The starting design is a 63-residue helical minibinder that lies against mannan-binding lectin from Aliamphritea with its second and third helices. All structures and outcomes here are computer predictions, and none has been tested experimentally.

Target sequence: MSSYKVSLPAGPIWNQADAEKKAPMIAAAHQGVWTGVWNTVVEGKMSVVEVELSGNQQGENELVTTVPAGPLWSDDEAQEIGPVLAASYGAEFTGRWESVVQGEMSIIEIRYVF

Starting design: DEIERLLEQLREILRLAGVSEEKRREIFENIEKVIKYYSYYYVIIILENIIAIYLFIIELKNQ

The predicted pose of the binder on its target:
Amino acid sequence: MSSYKVSLPAGPIWNQADAEKKAPMIAAAHQGVWTGVWNTVVEGKMSVVEVELSGNQQGENELVTTVPAGPLWSDDEAQEIGPVLAASYGAEFTGRWESVVQGEMSIIEIRYVF
Amino acid sequence: DEIERLLEQLREILRLAGVSEEKRREIFENIEKVIKYYSYYYVIIILENIIAIYLFIIELKNQ
Repeated sequence: MSSYKVSLPAGPIWNQADAEKKAPMIAAAHQGVWTGVWNTVVEGKMSVVEVELSGNQQGENELVTTVPAGPLWSDDEAQEIGPVLAASYGAEFTGRWESVVQGEMSIIEIRYVF
Repeated sequence: DEIERLLEQLREILRLAGVSEEKRREIFENIEKVIKYYSYYYVIIILENIIAIYLFIIELKNQ
């Protein structure tokens, strides 16, 4: 099965030990595997972790996957930004979301029909 | 700037993926909202992820 790599925002990561704790959580929330690569984009505020994804292909012309949405604090906020973010990907927001790192990073589920 | 470069790259990749002009217009309209909502660095990450997903979709279509 083919795969692709993305850099996923994880919020602040302070050191290698912190990365080892947070990156597998971020990868698992996206149904992917952390490659072991991470780096800080804005010191003390934002780091990214590299994750390998394959998506969840639902038949020949449909792909369901998750994407990072930044911190989401409520379902109301998720239902407000989710459709906009999904449409930016050319997809539909499924309505499902969750916080991966509380107060720092949430994900939304999107569906492609191609 | 970096966002503009990524937007140009995305426009070409969407065309290569066979995304209709109407759908491309919708995508960029929503990207404008994303740019206003998120920080500069997060917008870059989002755009890179969109590009990665469409490259994957192109690969799937070529199998």

The binder's second helix follows a target helix, from Glu77 to Ser88. Its third helix lays mostly hydrophobic side chains across the target's Tyr89 and neighboring strands, which include Tyr4, Val6 and Pro9. Each mutant is built on the running best and compared with it.

## Mutant 1: F56D

F56D lowers predicted affinity. In the binder's third helix, Phe56 rests against the target's Ser2, Ser3, Tyr4 and Leu63. With aspartate there, no reliable binding arrangement emerges. A short, charged side chain is probably a poor cover for this partly nonpolar patch.

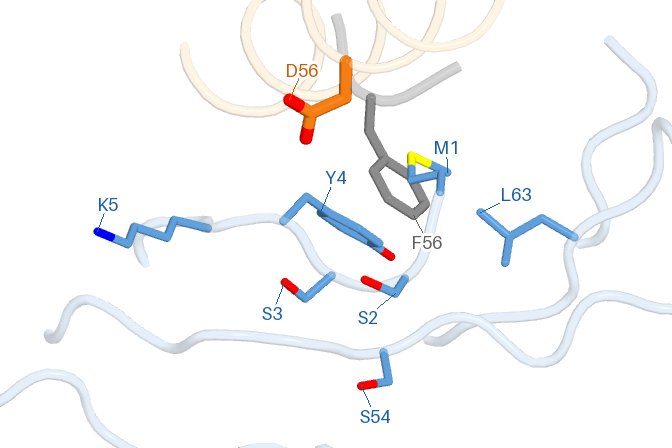
F56D near the target's Ser2, Tyr4 and Leu63, with the old side chain gray, the new one orange and target residues blue. In every panel, a dashed line is a polar contact in that particular model; a bond that most other predictions lack is treated as absent in the text.

## Mutant 2: Y42M

With Y42M, predicted binding is stronger. The binder's Tyr42, early in the third helix, touches the target's Pro9, Ala69 and Gly70 and hydrogen-bonds to the backbone from Pro68 to Gly70. Methionine gives up those bonds and settles against Pro9, Pro68 and Ala69, while binder Asn49 loses its bond to the target's Ser7 backbone. A flexible, nonpolar fit seems to outweigh these losses, and the mutant becomes the running best.

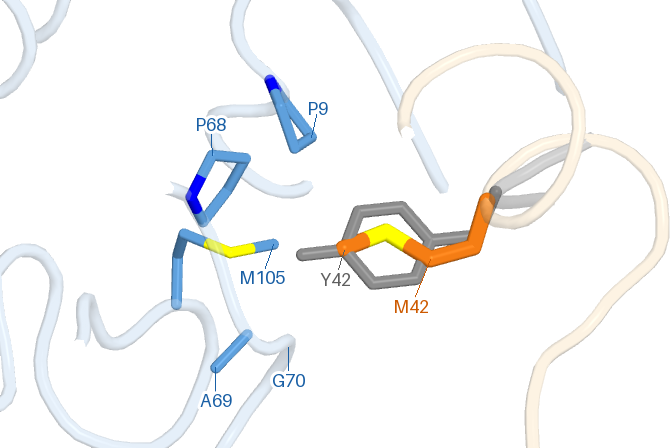
Y42M beside the target's Pro9, Pro68, Ala69 and Gly70.

## Mutant 3: I46V

I46V leaves computed binding essentially unchanged. Both side chains reach from the third helix to the target's Leu85 and Tyr89, so isoleucine's extra carbon appears dispensable. The running best keeps Ile46.

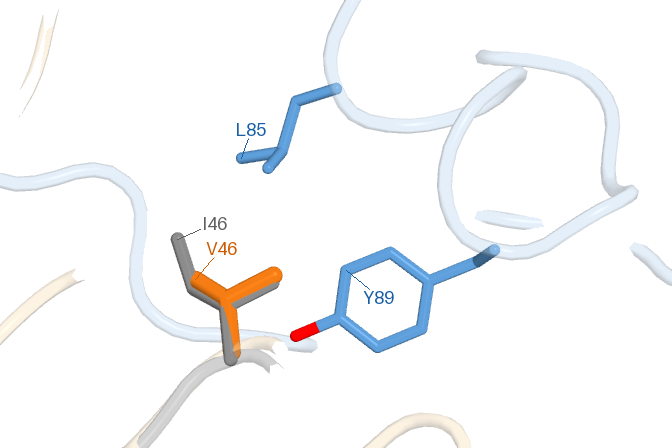
I46V with the target's Leu85 and Tyr89.

## Mutant 4: N49H

Predicted affinity rises sharply with N49H. Midway along the third helix, Asn49 touches the target's Val6 and Tyr89. Histidine keeps both, adds Leu8 and Val67, and hydrogen-bonds to Tyr89, although binder Phe56 loses the target's Leu63. The ring plausibly fills a hydrophobic hollow while offering the tyrosine a polar partner. His49 joins Met42 in the running best.

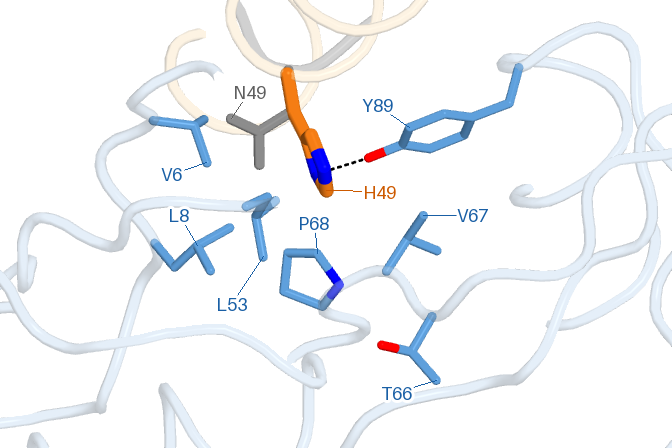
N49H among the target's Val6, Leu8, Val67 and Tyr89.

## Mutant 5: E26P

E26P underperforms in silico. Glutamate and proline alike only graze the target's Ala87 from the second helix. Elsewhere, binder Lys23 loses the target's Gly90 and binder Met42 loses Ala69, while Phe56 regains Leu63. Proline may disturb the helix, but the local contacts offer no explanation.

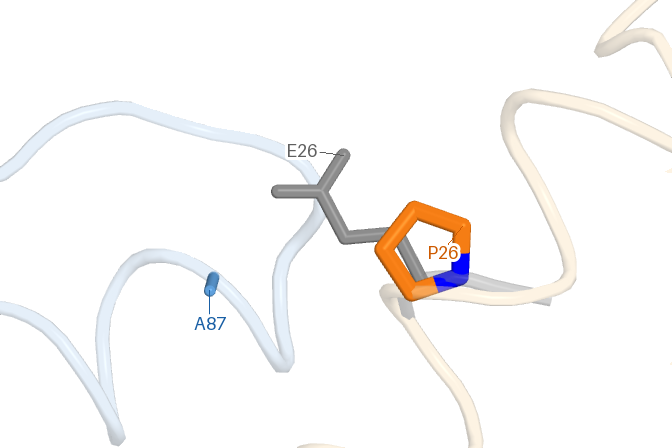
E26P near the target's Ala87.

## Mutant 6: I31Y

I31Y is predicted to destabilize the complex severely. In the second helix, Ile31 sits against the target's Ser88 and hydrogen-bonds to it through the binder backbone, whereas tyrosine hardly reaches it. Binder Asn30, Tyr37 and His49 also lose their hydrogen bonds to the target, suggesting that the bulky ring unseats a close-fitting helix.

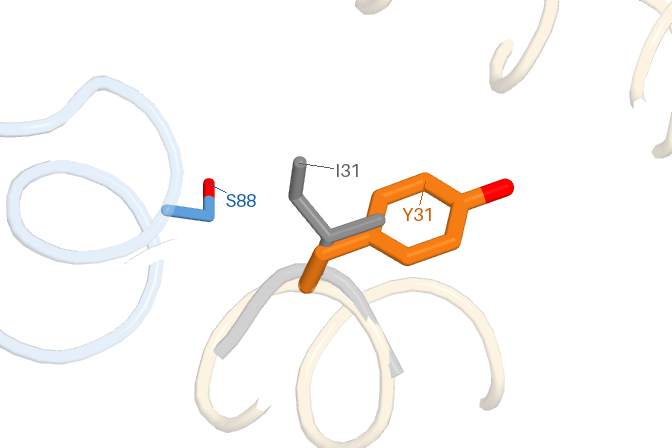
I31Y next to the target's Ser88.

## Mutant 7: A52F

Computed binding goes down steeply with A52F. Ala52, in the third helix, touches the target's Tyr4, but phenylalanine finds no lasting partner. Binder Ile45 and His49 also lose the target's Val48 and Val6, respectively. There is probably too little room for a ring here.

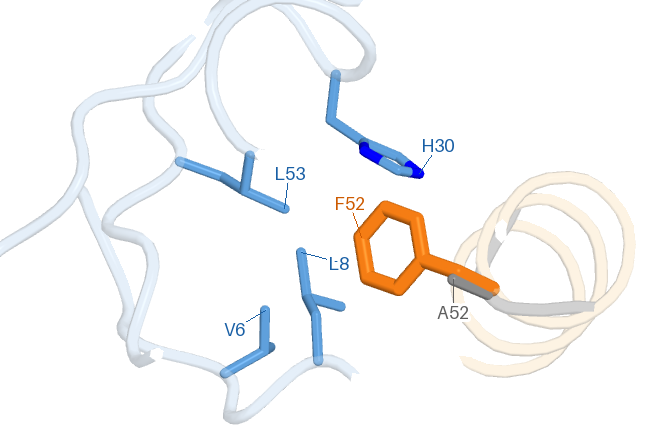
A52F near the target's Val6, Leu8 and Leu53, with the old binder superimposed on the new pose.

## Mutant 8: I27L and H49F

Together, I27L and H49F make predicted binding much weaker. Binder Ile27 rests on the target's Ser88 and Gly90, which leucine only brushes, and binder Ile31 loses its backbone bond to Ser88. Phe49 keeps histidine's neighbors and adds the target's Leu53 and Pro68, but cannot hydrogen-bond to Tyr89. Either mutation could be responsible.

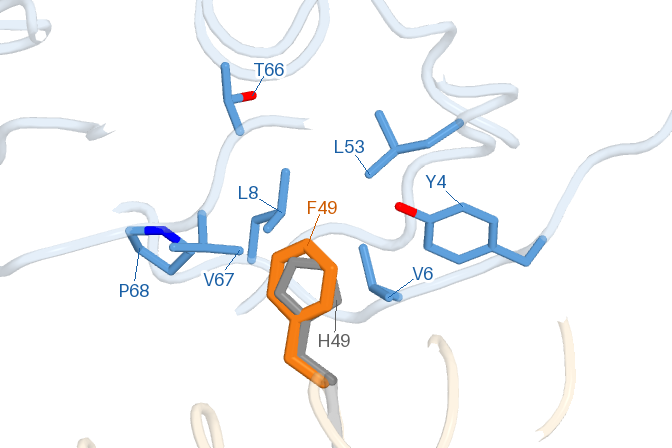
H49F among the target's Val6, Leu8, Leu53, Val67 and Pro68.

## Mutant 9: E59M

E59M brings a large fall in predicted affinity. Neither side chain, late in the third helix, keeps in touch with the target. Binder Met42 loses the target's Ala69 and binder Ala52 loses Tyr4, but the contacts do not reveal why.

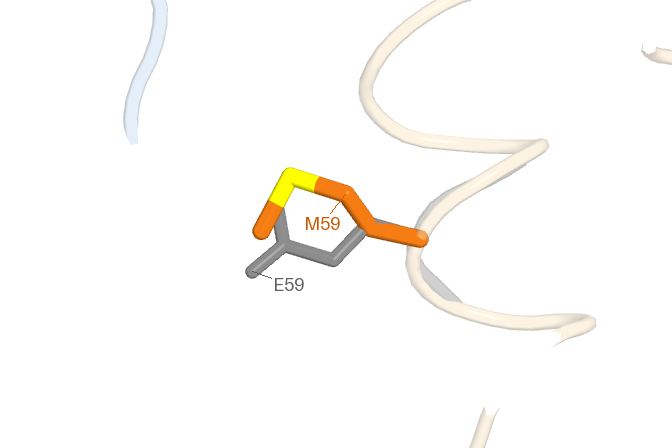
E59M, with the old binder superimposed on the new pose and no target residue close enough to draw.

## Mutant 10: A52W

The A52W mutant underperforms badly in silico. Tryptophan trades alanine's contact with the target's Tyr4 for the target's Val6 and Leu53. As with phenylalanine, the likely problem is bulk that keeps the helix from lying close.

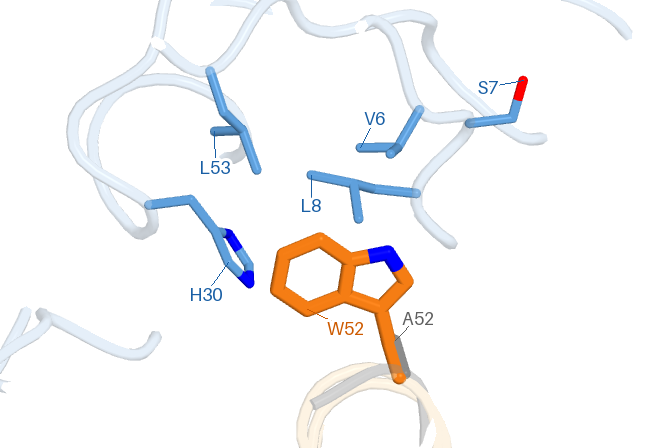
A52W near the target's Val6, Leu8 and Leu53, with the old binder superimposed on the new pose.

## Mutant 11: V34K and E59R

Predicted binding is far weaker with V34K and E59R. In the second helix, Val34 meets the target's Leu85, while lysine shifts to Val84, and binder Tyr37 loses its bond to Glu77. Binder Arg59 gains a hydrogen bond to the target's Ser3 backbone. A charge facing this hydrophobic stretch of target helix may be costly, though the two effects cannot be separated.

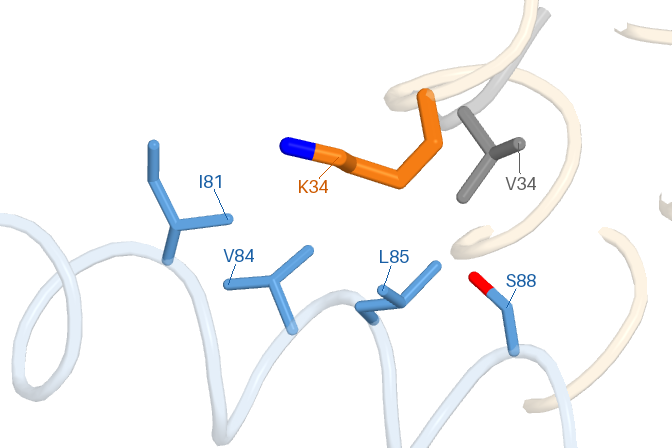
V34K facing the target's Ile81, Val84, Leu85 and Ser88.

## Mutant 12: M42G and E59R

Computed binding goes down when M42G is paired with E59R. Glycine abandons methionine's contacts with the target's Pro9, Pro68 and Ala69, while binder Arg59 again bonds to the Ser3 backbone. The uncovered nonpolar patch is a plausible cause, but losing the binder's Glu59 may also contribute.

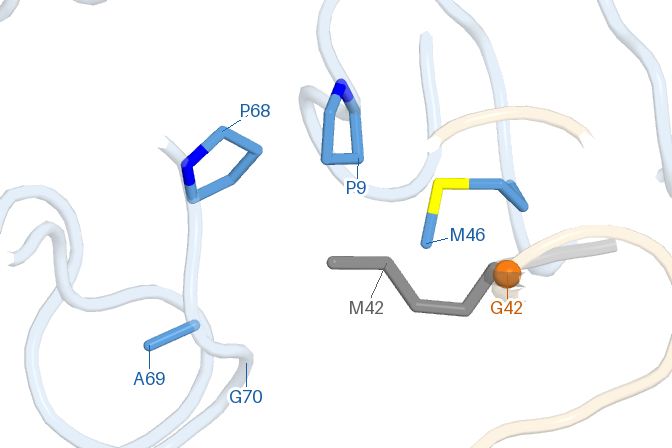
M42G beside the target's Pro9, Pro68 and Ala69.

## Mutant 13: H49W and I57K

Combining H49W with I57K makes predicted affinity plunge. Binder His49 occupies the hollow by the target's Tyr89, and binder Ile57 touches Tyr112, but the mutant cannot be placed on the target with confidence. Tryptophan may overfill the hollow, lysine may spoil a nonpolar contact, or both.

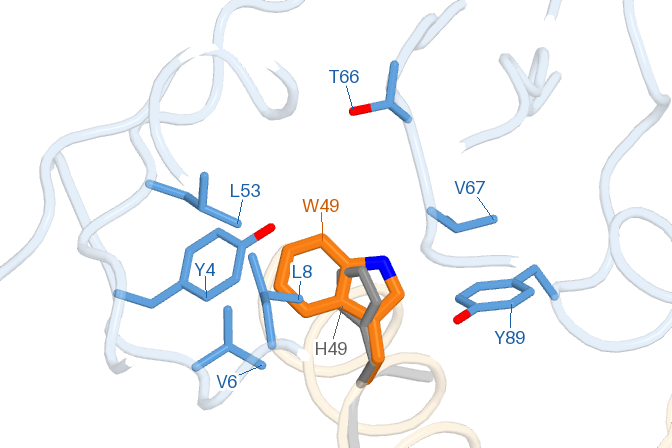
H49W near the target's Val6, Leu8, Val67 and Tyr89, with the mutant superimposed on the earlier design's pose.

## Mutant 14: I50L and E59N

The pair I50L and E59N is predicted to destabilize the complex greatly. Binder Ile50 spans the target's Ser88 and Tyr89, while leucine reaches only Tyr89. Binder Asn30 and Ile31 lose their bonds to Ser88, and His49 its bond to Tyr89. Isoleucine's shape may matter, but Asn59, which stays clear of the target, could share the blame.

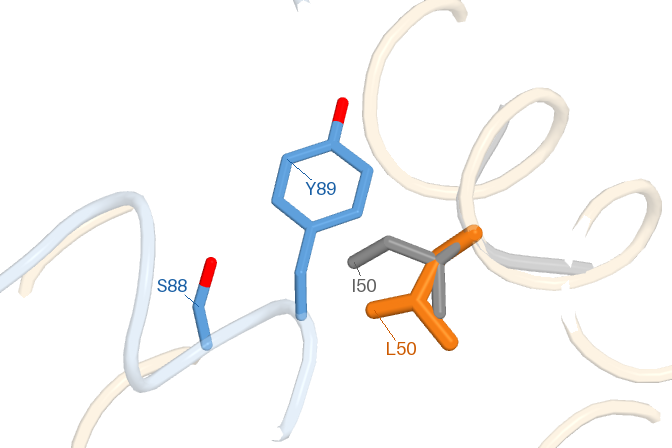
I50L with the target's Ser88 and Tyr89.

## Mutant 15: E26I

E26I weakens predicted binding considerably. Glutamate's faint contact with the target's Ala87 disappears and the binder shifts, with its Ile27, Tyr41 and Met42 losing the target's Ser88, Val42 and Pro9, respectively. Both proline and isoleucine remove a charge and favor helices less than glutamate does, which might explain their shared direction.

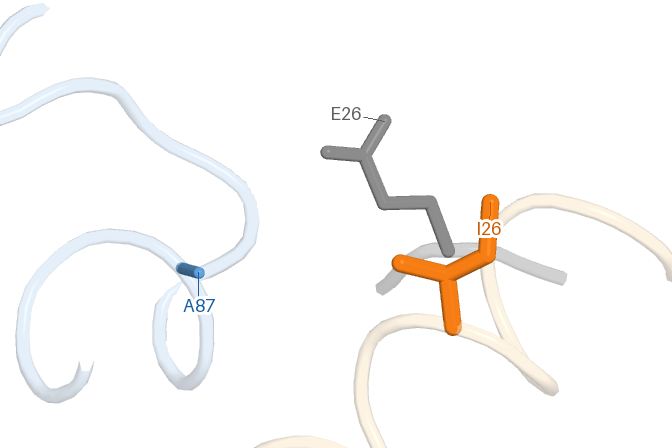
E26I near the target's Ala87.

## Mutant 16: R15I and I53L

The mutant carrying R15I and I53L outperforms in silico. Position 15, in the binder's first helix, stays away from the target. Binder Ile53 touches the target's Tyr89, whereas leucine lightly brushes Tyr4, Leu63 and Tyr89. Binder Lys23 also gains a hydrogen bond to the target's Gly90 backbone. These modest changes do not assign credit to either mutation, and both enter the running best.

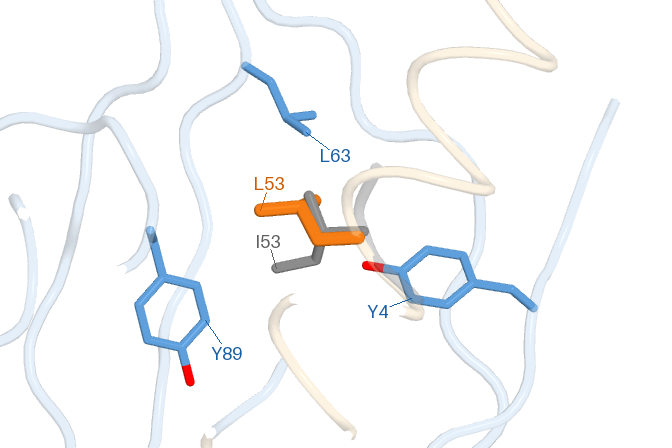
I53L among the target's Tyr4, Leu63 and Tyr89.

## Mutant 17: F56L

Predicted affinity falls a long way with F56L. Binder Phe56 now covers the target's Ser2, Tyr4, Ser54 and Gly55, and leucine retains only Tyr4. Taken with the aspartate result, this suggests a need for a broad ring, which hydrophobicity alone does not meet.

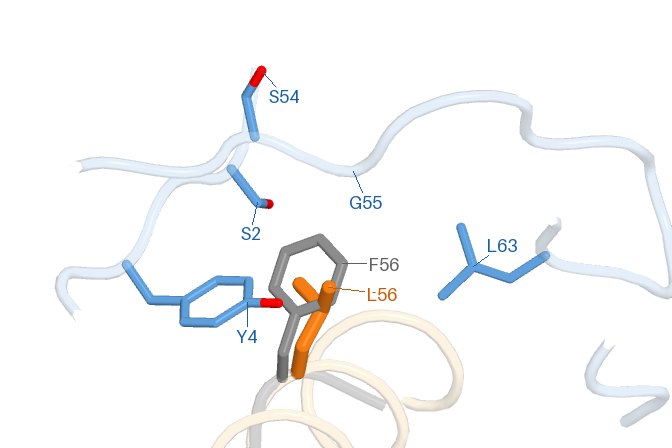
F56L near the target's Ser2, Tyr4, Ser54 and Gly55.

## Mutant 18: Y37F

Y37F makes little difference to computed binding. At the end of the second helix, phenylalanine keeps tyrosine's contact with the target's Ile81 but drops the hydrogen bond to Glu77. That bond apparently contributes little, and Tyr37 stays.

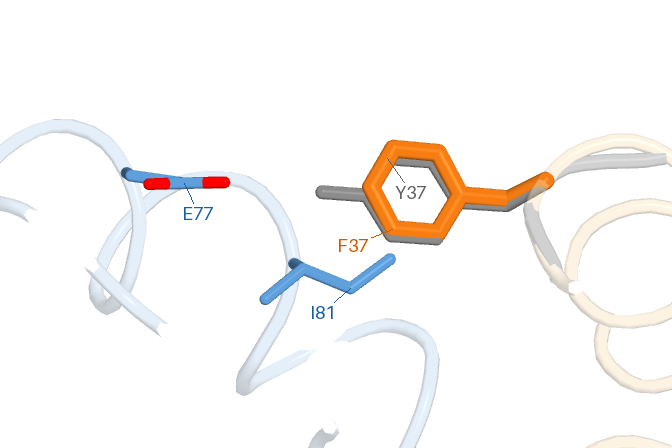
Y37F with the target's Glu77 and Ile81.

## What the target wants

The overall best design carries R15I, Y42M, N49H and I53L. Its interface is modelled with confidence, and its predicted binding is far stronger than that of the start.

Final design: DEIERLLEQLREILILAGVSEEKRREIFENIEKVIKYYSYYMVIIILEHIIALYLFIIELKNQ

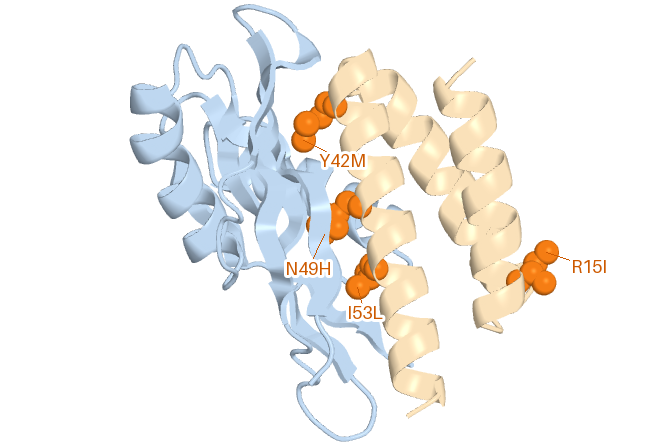
The final complex, with the target pale blue, the binder pale orange and side chains that differ from the start as orange spheres.

The predictions favor a third helix with three well-fitted side chains: flexible, nonpolar methionine at 42 against the target's Pro9 and Pro68, histidine at 49 reaching Val6, Leu8 and Val67 while bonding to Tyr89, and phenylalanine at 56 by Tyr4. Binder position 52 does best small, while 46 accepts isoleucine or valine and 37 tyrosine or phenylalanine.

Along the target's helix, they favor keeping the binder's Ile31 close to Ser88. Binder Ile27, Val34, Ile50 and Ile57 also seem worth retaining, though they change only in paired mutations, as do the favored Ile15 and Leu53.

The changes to avoid, by these predictions, are large rings at binder positions 31 and 52, smaller or charged residues at 56, and casual replacement of the binder's Glu26 or Glu59, which appear to matter despite having almost no contact with the target.